Side-chain choices for a minibinder against the rhodanese domain of yeast ubiquitin carboxyl-terminal hydrolase 5

A site that mixes hydrophobic strands with charged loops poses an awkward problem: a binder has to cover the nonpolar side chains while leaving nearby polar groups either paired or in water. The target here was the rhodanese domain of Saccharomyces cerevisiae ubiquitin carboxyl-terminal hydrolase 5, and the binder was a 75-residue miniprotein. All structures and binding effects below were model predictions, so experiments might disagree.

Target sequence: HGDALLLIDVRPRSEFVRAHIKCKNIICIDPASFKDSFTDQQIESVSLITSPHSDITFFSNRDKFKFIILYTDTQLHNNFQQRQTRILAKILSQNSVIKPLSGTKILILENGFSNWVKLGGAYQS

Starting binder: SLEERRQRAIERAEDVFEKIAPILDGPTPVPPSIAGLVFTASNLIALLQRTDLTEAELRRAIEEAEAFADEVEAN

Computed backbone of the complex, before any changes:
């Protein structure tokens, strides 16, 4: 019942630790930790290798959510973070080898974290 | 009963996902206002499902969830 949404923050971990969207099921995947050729297996084994156990556990259960929403930050016109966010969405939707996500909708939050905060959206440290 | 209100509040919050599912279909960017509904519903359901709340905390969570559902249903 509480497994409707997984939120993935695609910003550097230092920014995530400073502040991120308030959500029970949220993890951080560093935009520099993967490339367009990665599979979901490589996200687990390479991108999350140094991540907290809770992030690894939420990601390993990604197929149990109805929605996966990705977001990053558009401050400072960082096109790399935006490109990596689209790449991660593509990996999860099209290159999932060990856990196909056919029953899960993968979406991207428009305008990113800074805009979410500007509009009064809830966040936490 | 309080338990009946809790369960109905959960069901109404879950109905939010069904109401907005057509808007969320596909990989298009999600507007913050729509994302806010998803995040709020998810957080309220999780809160209402906790077993460690006091009665006062549960009543407050139920009231918040009912107000949220009322607002969504009015739009």
């Amino acid at each position: 019942h509480g497994d409707a949404l997984l939120l993935i923050d695609v910003r550097p971990r230092s920014e995530f630790v400073r502040a991120h969207i308030k959500c029970k099921n949220i993890i951080c995947i560093d935009p520099a930790s993967f490339k367009d050729s990665f599979t979901d297996q490589q996200i687990e084994s390479v991108s999350l290798i140094t991540s907290p156990h809770s992030d690894i556990t939420f990601f390993s259960n990604r197929d149990k959510f109805k929605f996966i929403i990705l977001y990053t930050d558009t401050q400072l016109h960082n096109n790399f973070q935006q490109r990596q966010t689209r790449i991660l969405a593509k990996i999860l939707s099209q290159n999932s080898v060990i856990k196909p996500l056919s029953g899960t909708k993968i979406l991207i939050l428009e305008n990113g974290f800074s805009n979410w905060v500007k509009l009064g959206g809830a966040y936490q440290s | 009963s309080l338990e009946e209100r809790r369960q109905r509040a959960i069901e109404r919050a879950e109905d939010v996902f069904e109401k907005i599912a057509p808007i969320l279909d596909g990989p298009t960017p999600v507007p913050p206002s729509i994302a806010g509904l998803v995040f709020t519903a998810s957080n309220l359901i999780a809160l209402l499902q906790r077993t460690d709340l006091t009665e006062a905390e549960l009543r407050r969570a139920i009231e918040e969830a009912e107000a949220f559902a009322d607002e969504v249903e009015a739009n």

Each design was made from, and compared with, the baseline, meaning the best binder up to that point. Replacements were always in the binder.

1. F39V placed the design far above the starting baseline in predicted binding. F39, on the binder's second helix, had rested against target L5, L7, I21, I69 and W116. Valine kept only L5, L7 and W116, while binder P32 gained target L109 and binder N43 lost a hydrogen bond to the target K24 backbone. The ring was probably too bulky for the helix to sit well. F39V was carried forward.

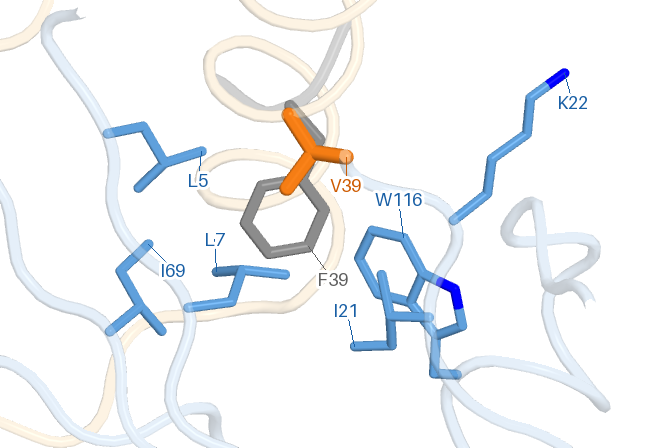
F39V near target L5, L7, I21, I69 and W116, with the old side chain gray, the new one orange and target residues blue. Throughout, dashed lines are the polar contacts of just the one model drawn; the discussion ignores those that don't recur across predictions.

2. P27E was predicted to be highly detrimental. This loop proline had made no steady contact with the target, yet with glutamate the binder could not be placed reliably. The contacts did not explain this, although losing proline's backbone restraint may have mattered.

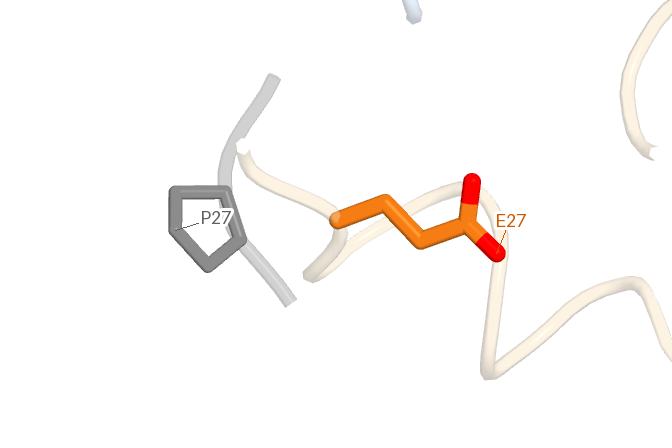
P27E, laid onto the earlier design's pose, with no target residue near enough to draw.

3. The F17L and V38M design was predicted to bind about as strongly as the baseline. Leucine, on the first helix, only grazed target A4 and F67, where the ring had packed. Methionine, on the second, kept target L5 and added F67 and I69. The loss and gain may have cancelled, and the pair was not kept.

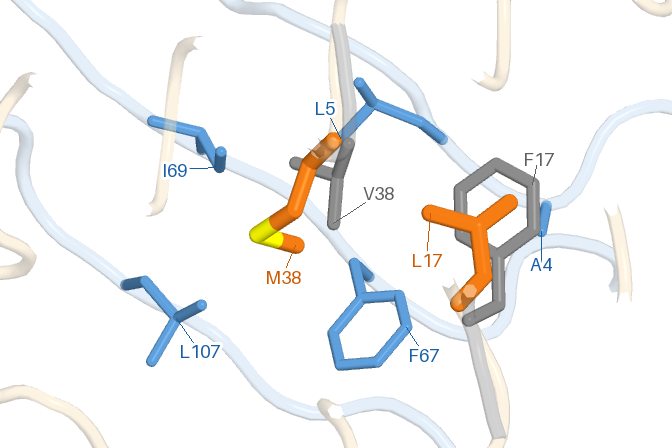
F17L and V38M beside target A4, L5, F67, I69 and L107.

4. Q49E left the binder roughly on par with the baseline in modelled binding. Glutamate on the second helix touched target H1, where glutamine had no steady partner. That contact apparently added little, and Q49 stayed.

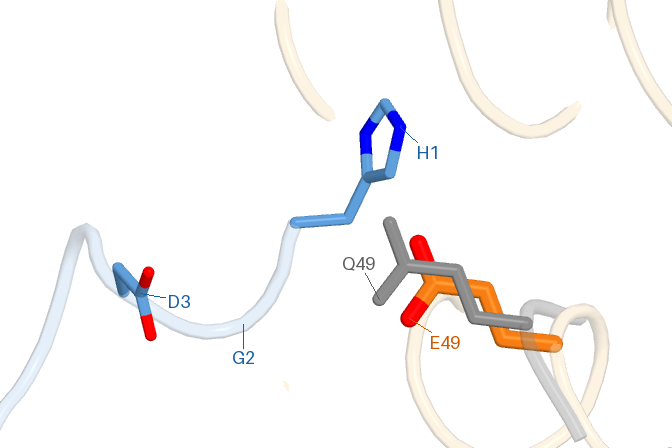
Q49E with target H1, G2 and D3.

5. Predicted affinity after F17W was essentially unchanged. The larger ring kept target A4 and F67 and reached L5, while binder V39 lost L5 and binder T28 gained a hydrogen bond to the target I108 backbone. The interface seemed to have merely rearranged, and the baseline stood.

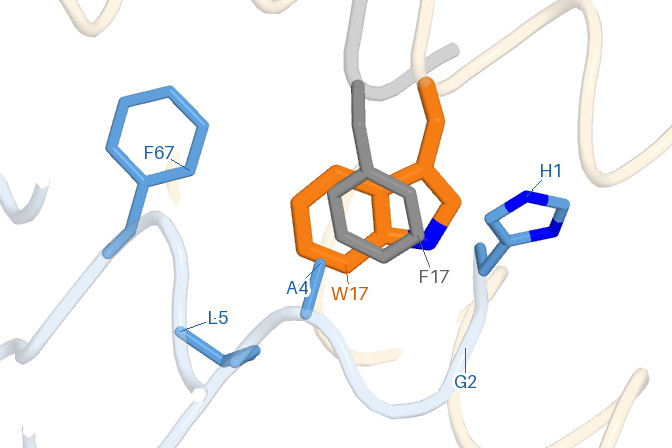
F17W near target A4, L5 and F67.

6. A35W put the design far below the baseline in computed binding. Alanine on the second helix had sat just within reach of target I69, L109 and W116, and tryptophan left no credible bound arrangement. Most likely there was too little room for an indole. Light contact need not mean a cavity waiting to be filled.

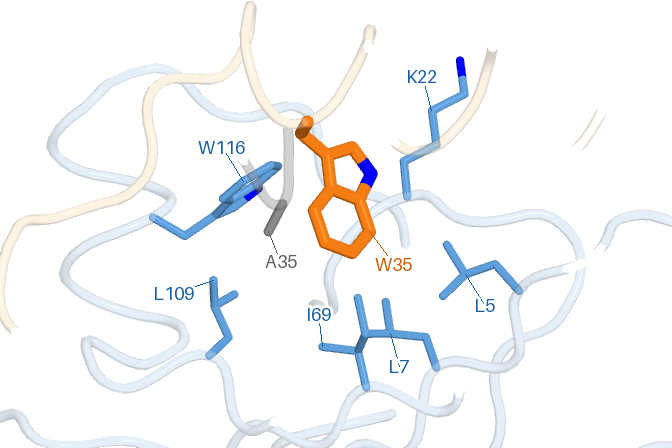
A35W among target L5, L7, I69, L109 and W116.

7. For V39L, the computed verdict was strongly unfavorable. Leucine retained target L5 and W116 but exchanged L7 for C23. Since phenylalanine had also fared far worse than valine, this spot appeared to need a compact, perhaps beta-branched, side chain as well as a hydrophobic one.

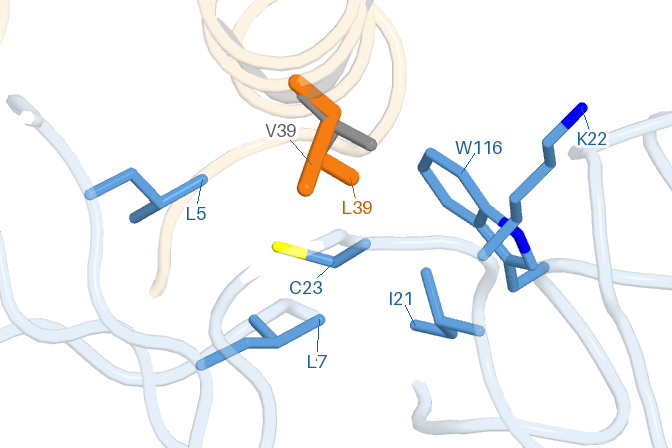
V39L with target L5, L7, C23 and W116.

8. The L24S design was predicted to bind more strongly than the baseline. In the binder's loop, leucine had touched target F67 and L107 and hydrogen-bonded through its backbone to K105. Serine held none of these contacts, but binder P27 now settled against target A89, S93 and I106. Removing one anchor plausibly let the loop find a better seat. L24S joined F39V in the baseline.

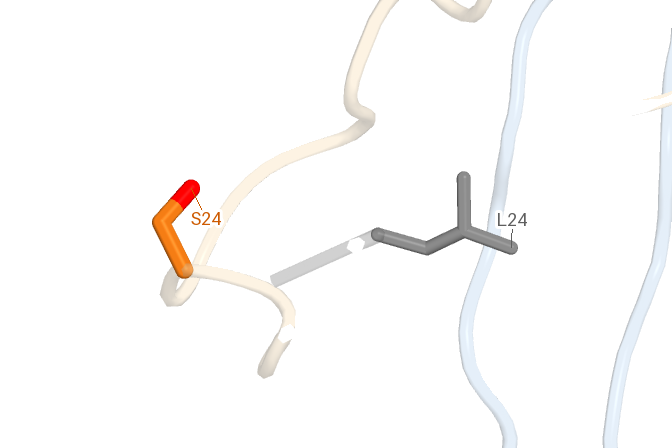
L24S, with the old binder laid onto the new pose and no target residue near enough to draw.

9. P27E, on this new baseline, made the binder inferior in predicted binding. Proline had lain against target A89, S93, I106 and I108, whereas glutamate touched only R86. The loop made new contacts with target K105 and I106, but binder T28 lost its backbone pairing with I106. A carboxylate presumably suited this largely nonpolar patch poorly.

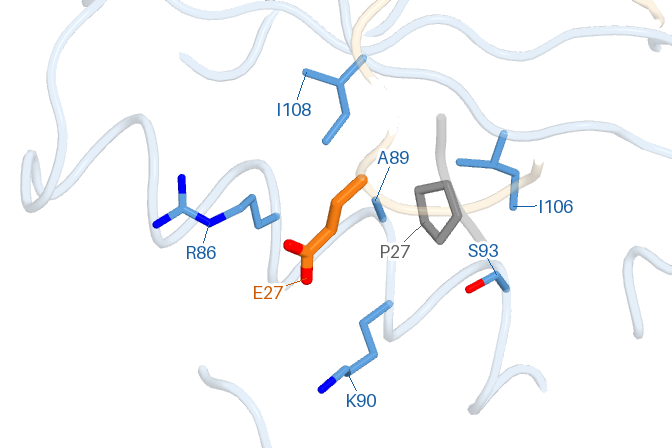
P27E near target R86, A89, S93, I106 and I108.

10. Modelled affinity following P27I came out about the same. Isoleucine kept target A89 and I108, gave up S93 and I106, and added K90. A moderately sized aliphatic group could apparently stand in for the ring, so rigidity was unlikely to be the whole explanation. Proline stayed.

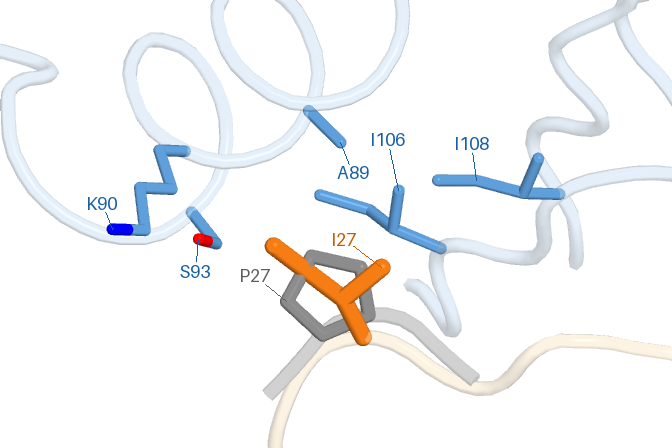
P27I beside target A89, K90, S93, I106 and I108.

11. P27T dropped predicted binding far below the baseline. Threonine lost all of proline's packing and made a backbone hydrogen bond with target I106, while binder T28 lost its own bond to that residue. Threonine and isoleucine are both beta-branched, so the contrast suggested a need for nonpolar surface.

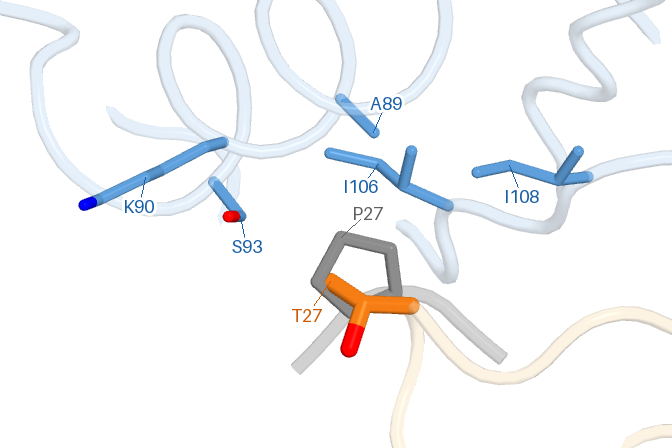
P27T with target A89, S93, I106 and I108.

12. P27S with T28D was predicted to be very damaging. Serine retained only target I108. Aspartate, in the binder's short strand, merely brushed target L107 and I108, losing threonine's backbone pairing with I106 and I108. Farther away, binder V39 lost target L7 and W116. The interface seemed to loosen broadly, but neither replacement could be blamed alone.

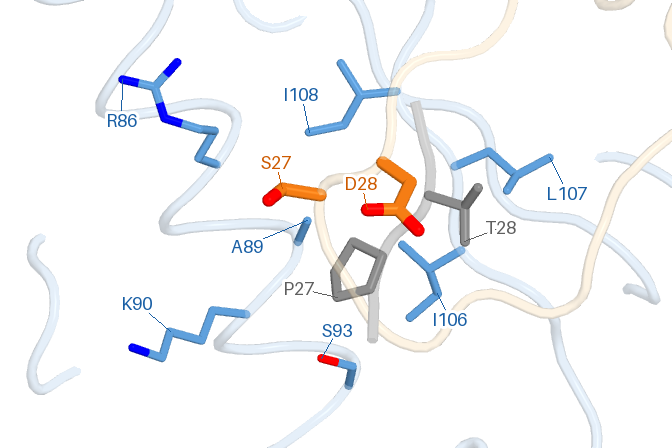
P27S and T28D near target A89, S93, I106, L107 and I108.

13. The P27F design was expected to bind less strongly than the baseline. Phenylalanine kept target A89, I106 and I108 and traded S93 for K90. Binder E14 gained a hydrogen bond to target H1, but binder V39 lost target L7. The aromatic ring may have been too large to fit without shifting the binder.

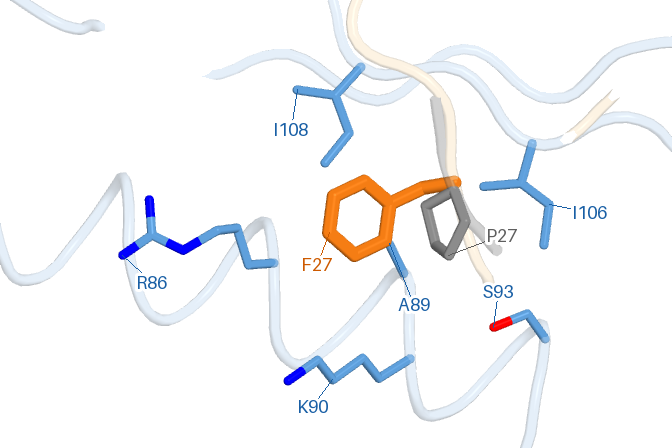
P27F among target A89, K90, S93, I106 and I108.

14. P29I with V30A gave a binder about equal to the baseline in the predictions. Isoleucine kept target E110 and added I108. Alanine preserved valine's contact with target L107 and its backbone bonds to I108 and E110, although binder V39 lost target L7. This stretch of strand probably relied mainly on its backbone. Neither replacement was kept.

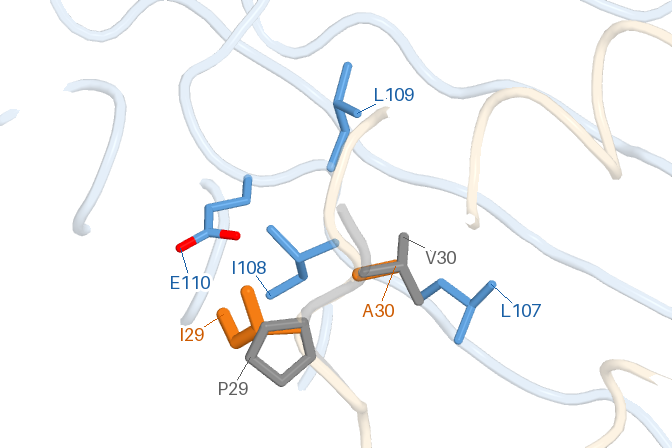
P29I and V30A along target L107, I108, L109 and E110.

15. Predicted affinity after F17L and V38M, now combined with L24S, was higher. Leucine again only skimmed target A4 and F67, while methionine kept F67 and I69 and exchanged L5 for L107. Binder A21 took over from binder I20 against target F67, binder P22 reached target L107, and binder N43 regained the target K24 backbone. Only L24S distinguished this from design 3, so the benefit likely depended on the reseated loop. Both replacements were carried forward, their separate contributions unknown.

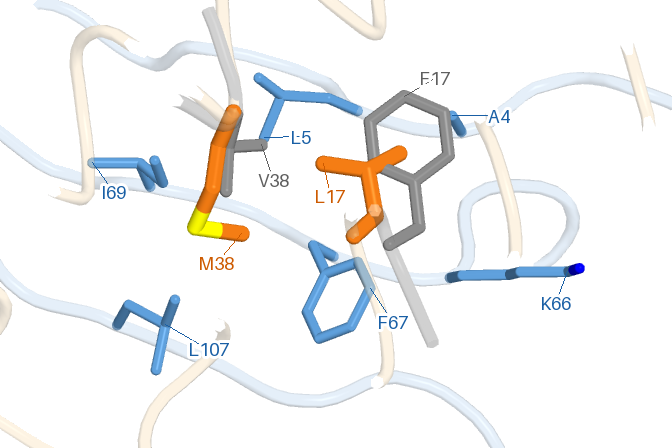
F17L and V38M with target A4, L5, F67, I69 and L107.

16. N43M placed the design about level with the baseline in computed binding. Methionine, on the second helix, could not replace the amide's hydrogen bond to the target K24 backbone and found no lasting contact. Binder A46 also lost target K24, while binder P31 gained target E110. The bond appeared dispensable, though N43 stayed.

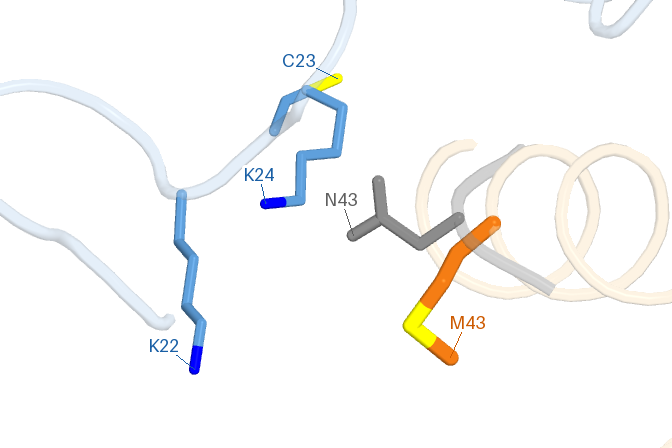
N43M beside target K22, C23 and K24.

17. T28D alone was predicted to be detrimental. The backbone bonds to target I106 and I108 survived, but threonine's packing against L107 did not. Exchanging a methyl-bearing, strand-favoring residue for a charge beside that leucine was the likely cost.

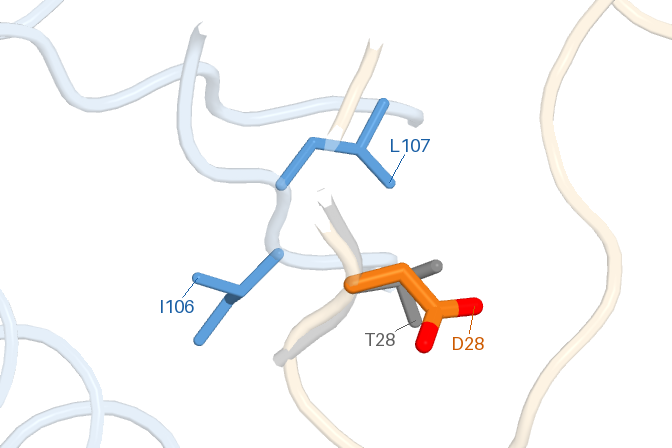
T28D next to target I106 and L107.

18. With P27F on the updated baseline, modelled binding was again weaker. The ring kept target A89 and S93 but traded I106 for K90, and binder T28 lost its backbone bond with target I106. As in design 13, bulk here seemed to disturb contacts elsewhere.

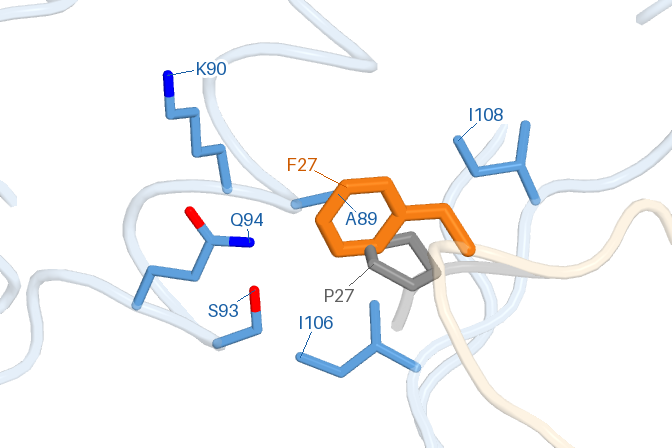
P27F near target A89, K90, S93 and I106.

19. P29D left the binder roughly on par with the baseline in predicted binding. Aspartate stayed against target E110 and formed a salt bridge with target R86. That attraction may have been offset by repulsion from E110, and proline was retained.

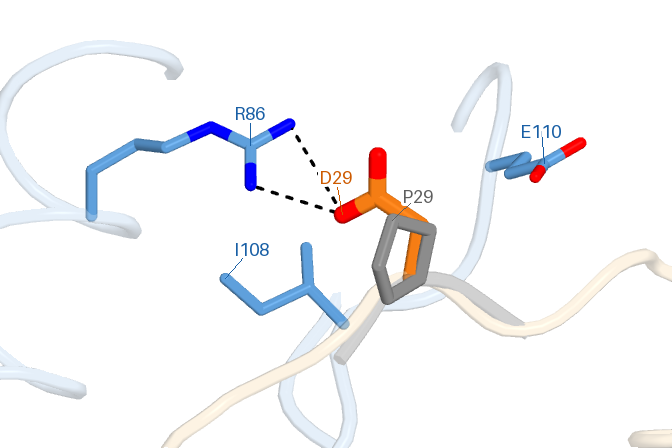
P29D with target R86, I108 and E110.

The best binder overall was design 15, carrying F17L, L24S, V38M and F39V. It was predicted to bind far better than the start, with a confidently modelled interface.

Final binder: SLEERRQRAIERAEDVLEKIAPISDGPTPVPPSIAGLMVTASNLIALLQRTDLTEAELRRAIEEAEAFADEVEAN

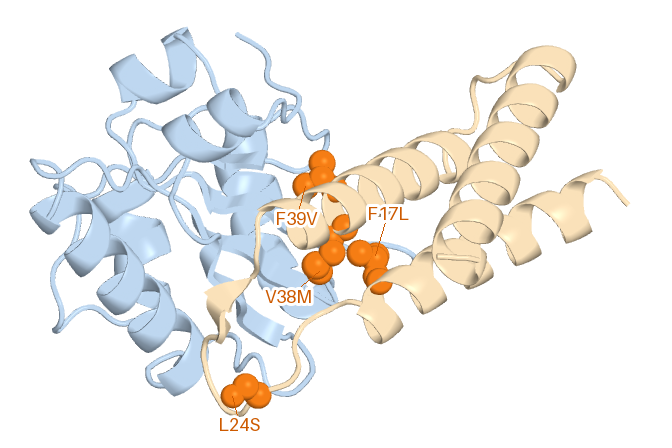
The whole final complex, with the target pale blue, the binder pale orange and side chains that differ from the start as orange spheres.

For this target, the predictions favored a short binder strand in which T28 and V30 paired with the backbone of target I106, I108 and E110. Threonine suited position 28 better than aspartate, while positions 29 and 30 tolerated the replacements tried. Just before the strand, position 27 did best with proline or isoleucine against the patch around target A89, and position 24 did better as serine than as leucine.

On the second helix, the favored arrangement had compact V39 against target L7, a small residue at 35, and P32 against target L109 and L119. Flexible M38 covered target F67, I69 and L107, a benefit seen only together with binder L17 and S24. Binder E18 formed a salt bridge with target K66, but its value was untested, and replacements at binder positions 43 and 49 mattered little. The predictions argued against extra bulk at 35 or 39, aspartate at 28, and polar, acidic or aromatic side chains at 27.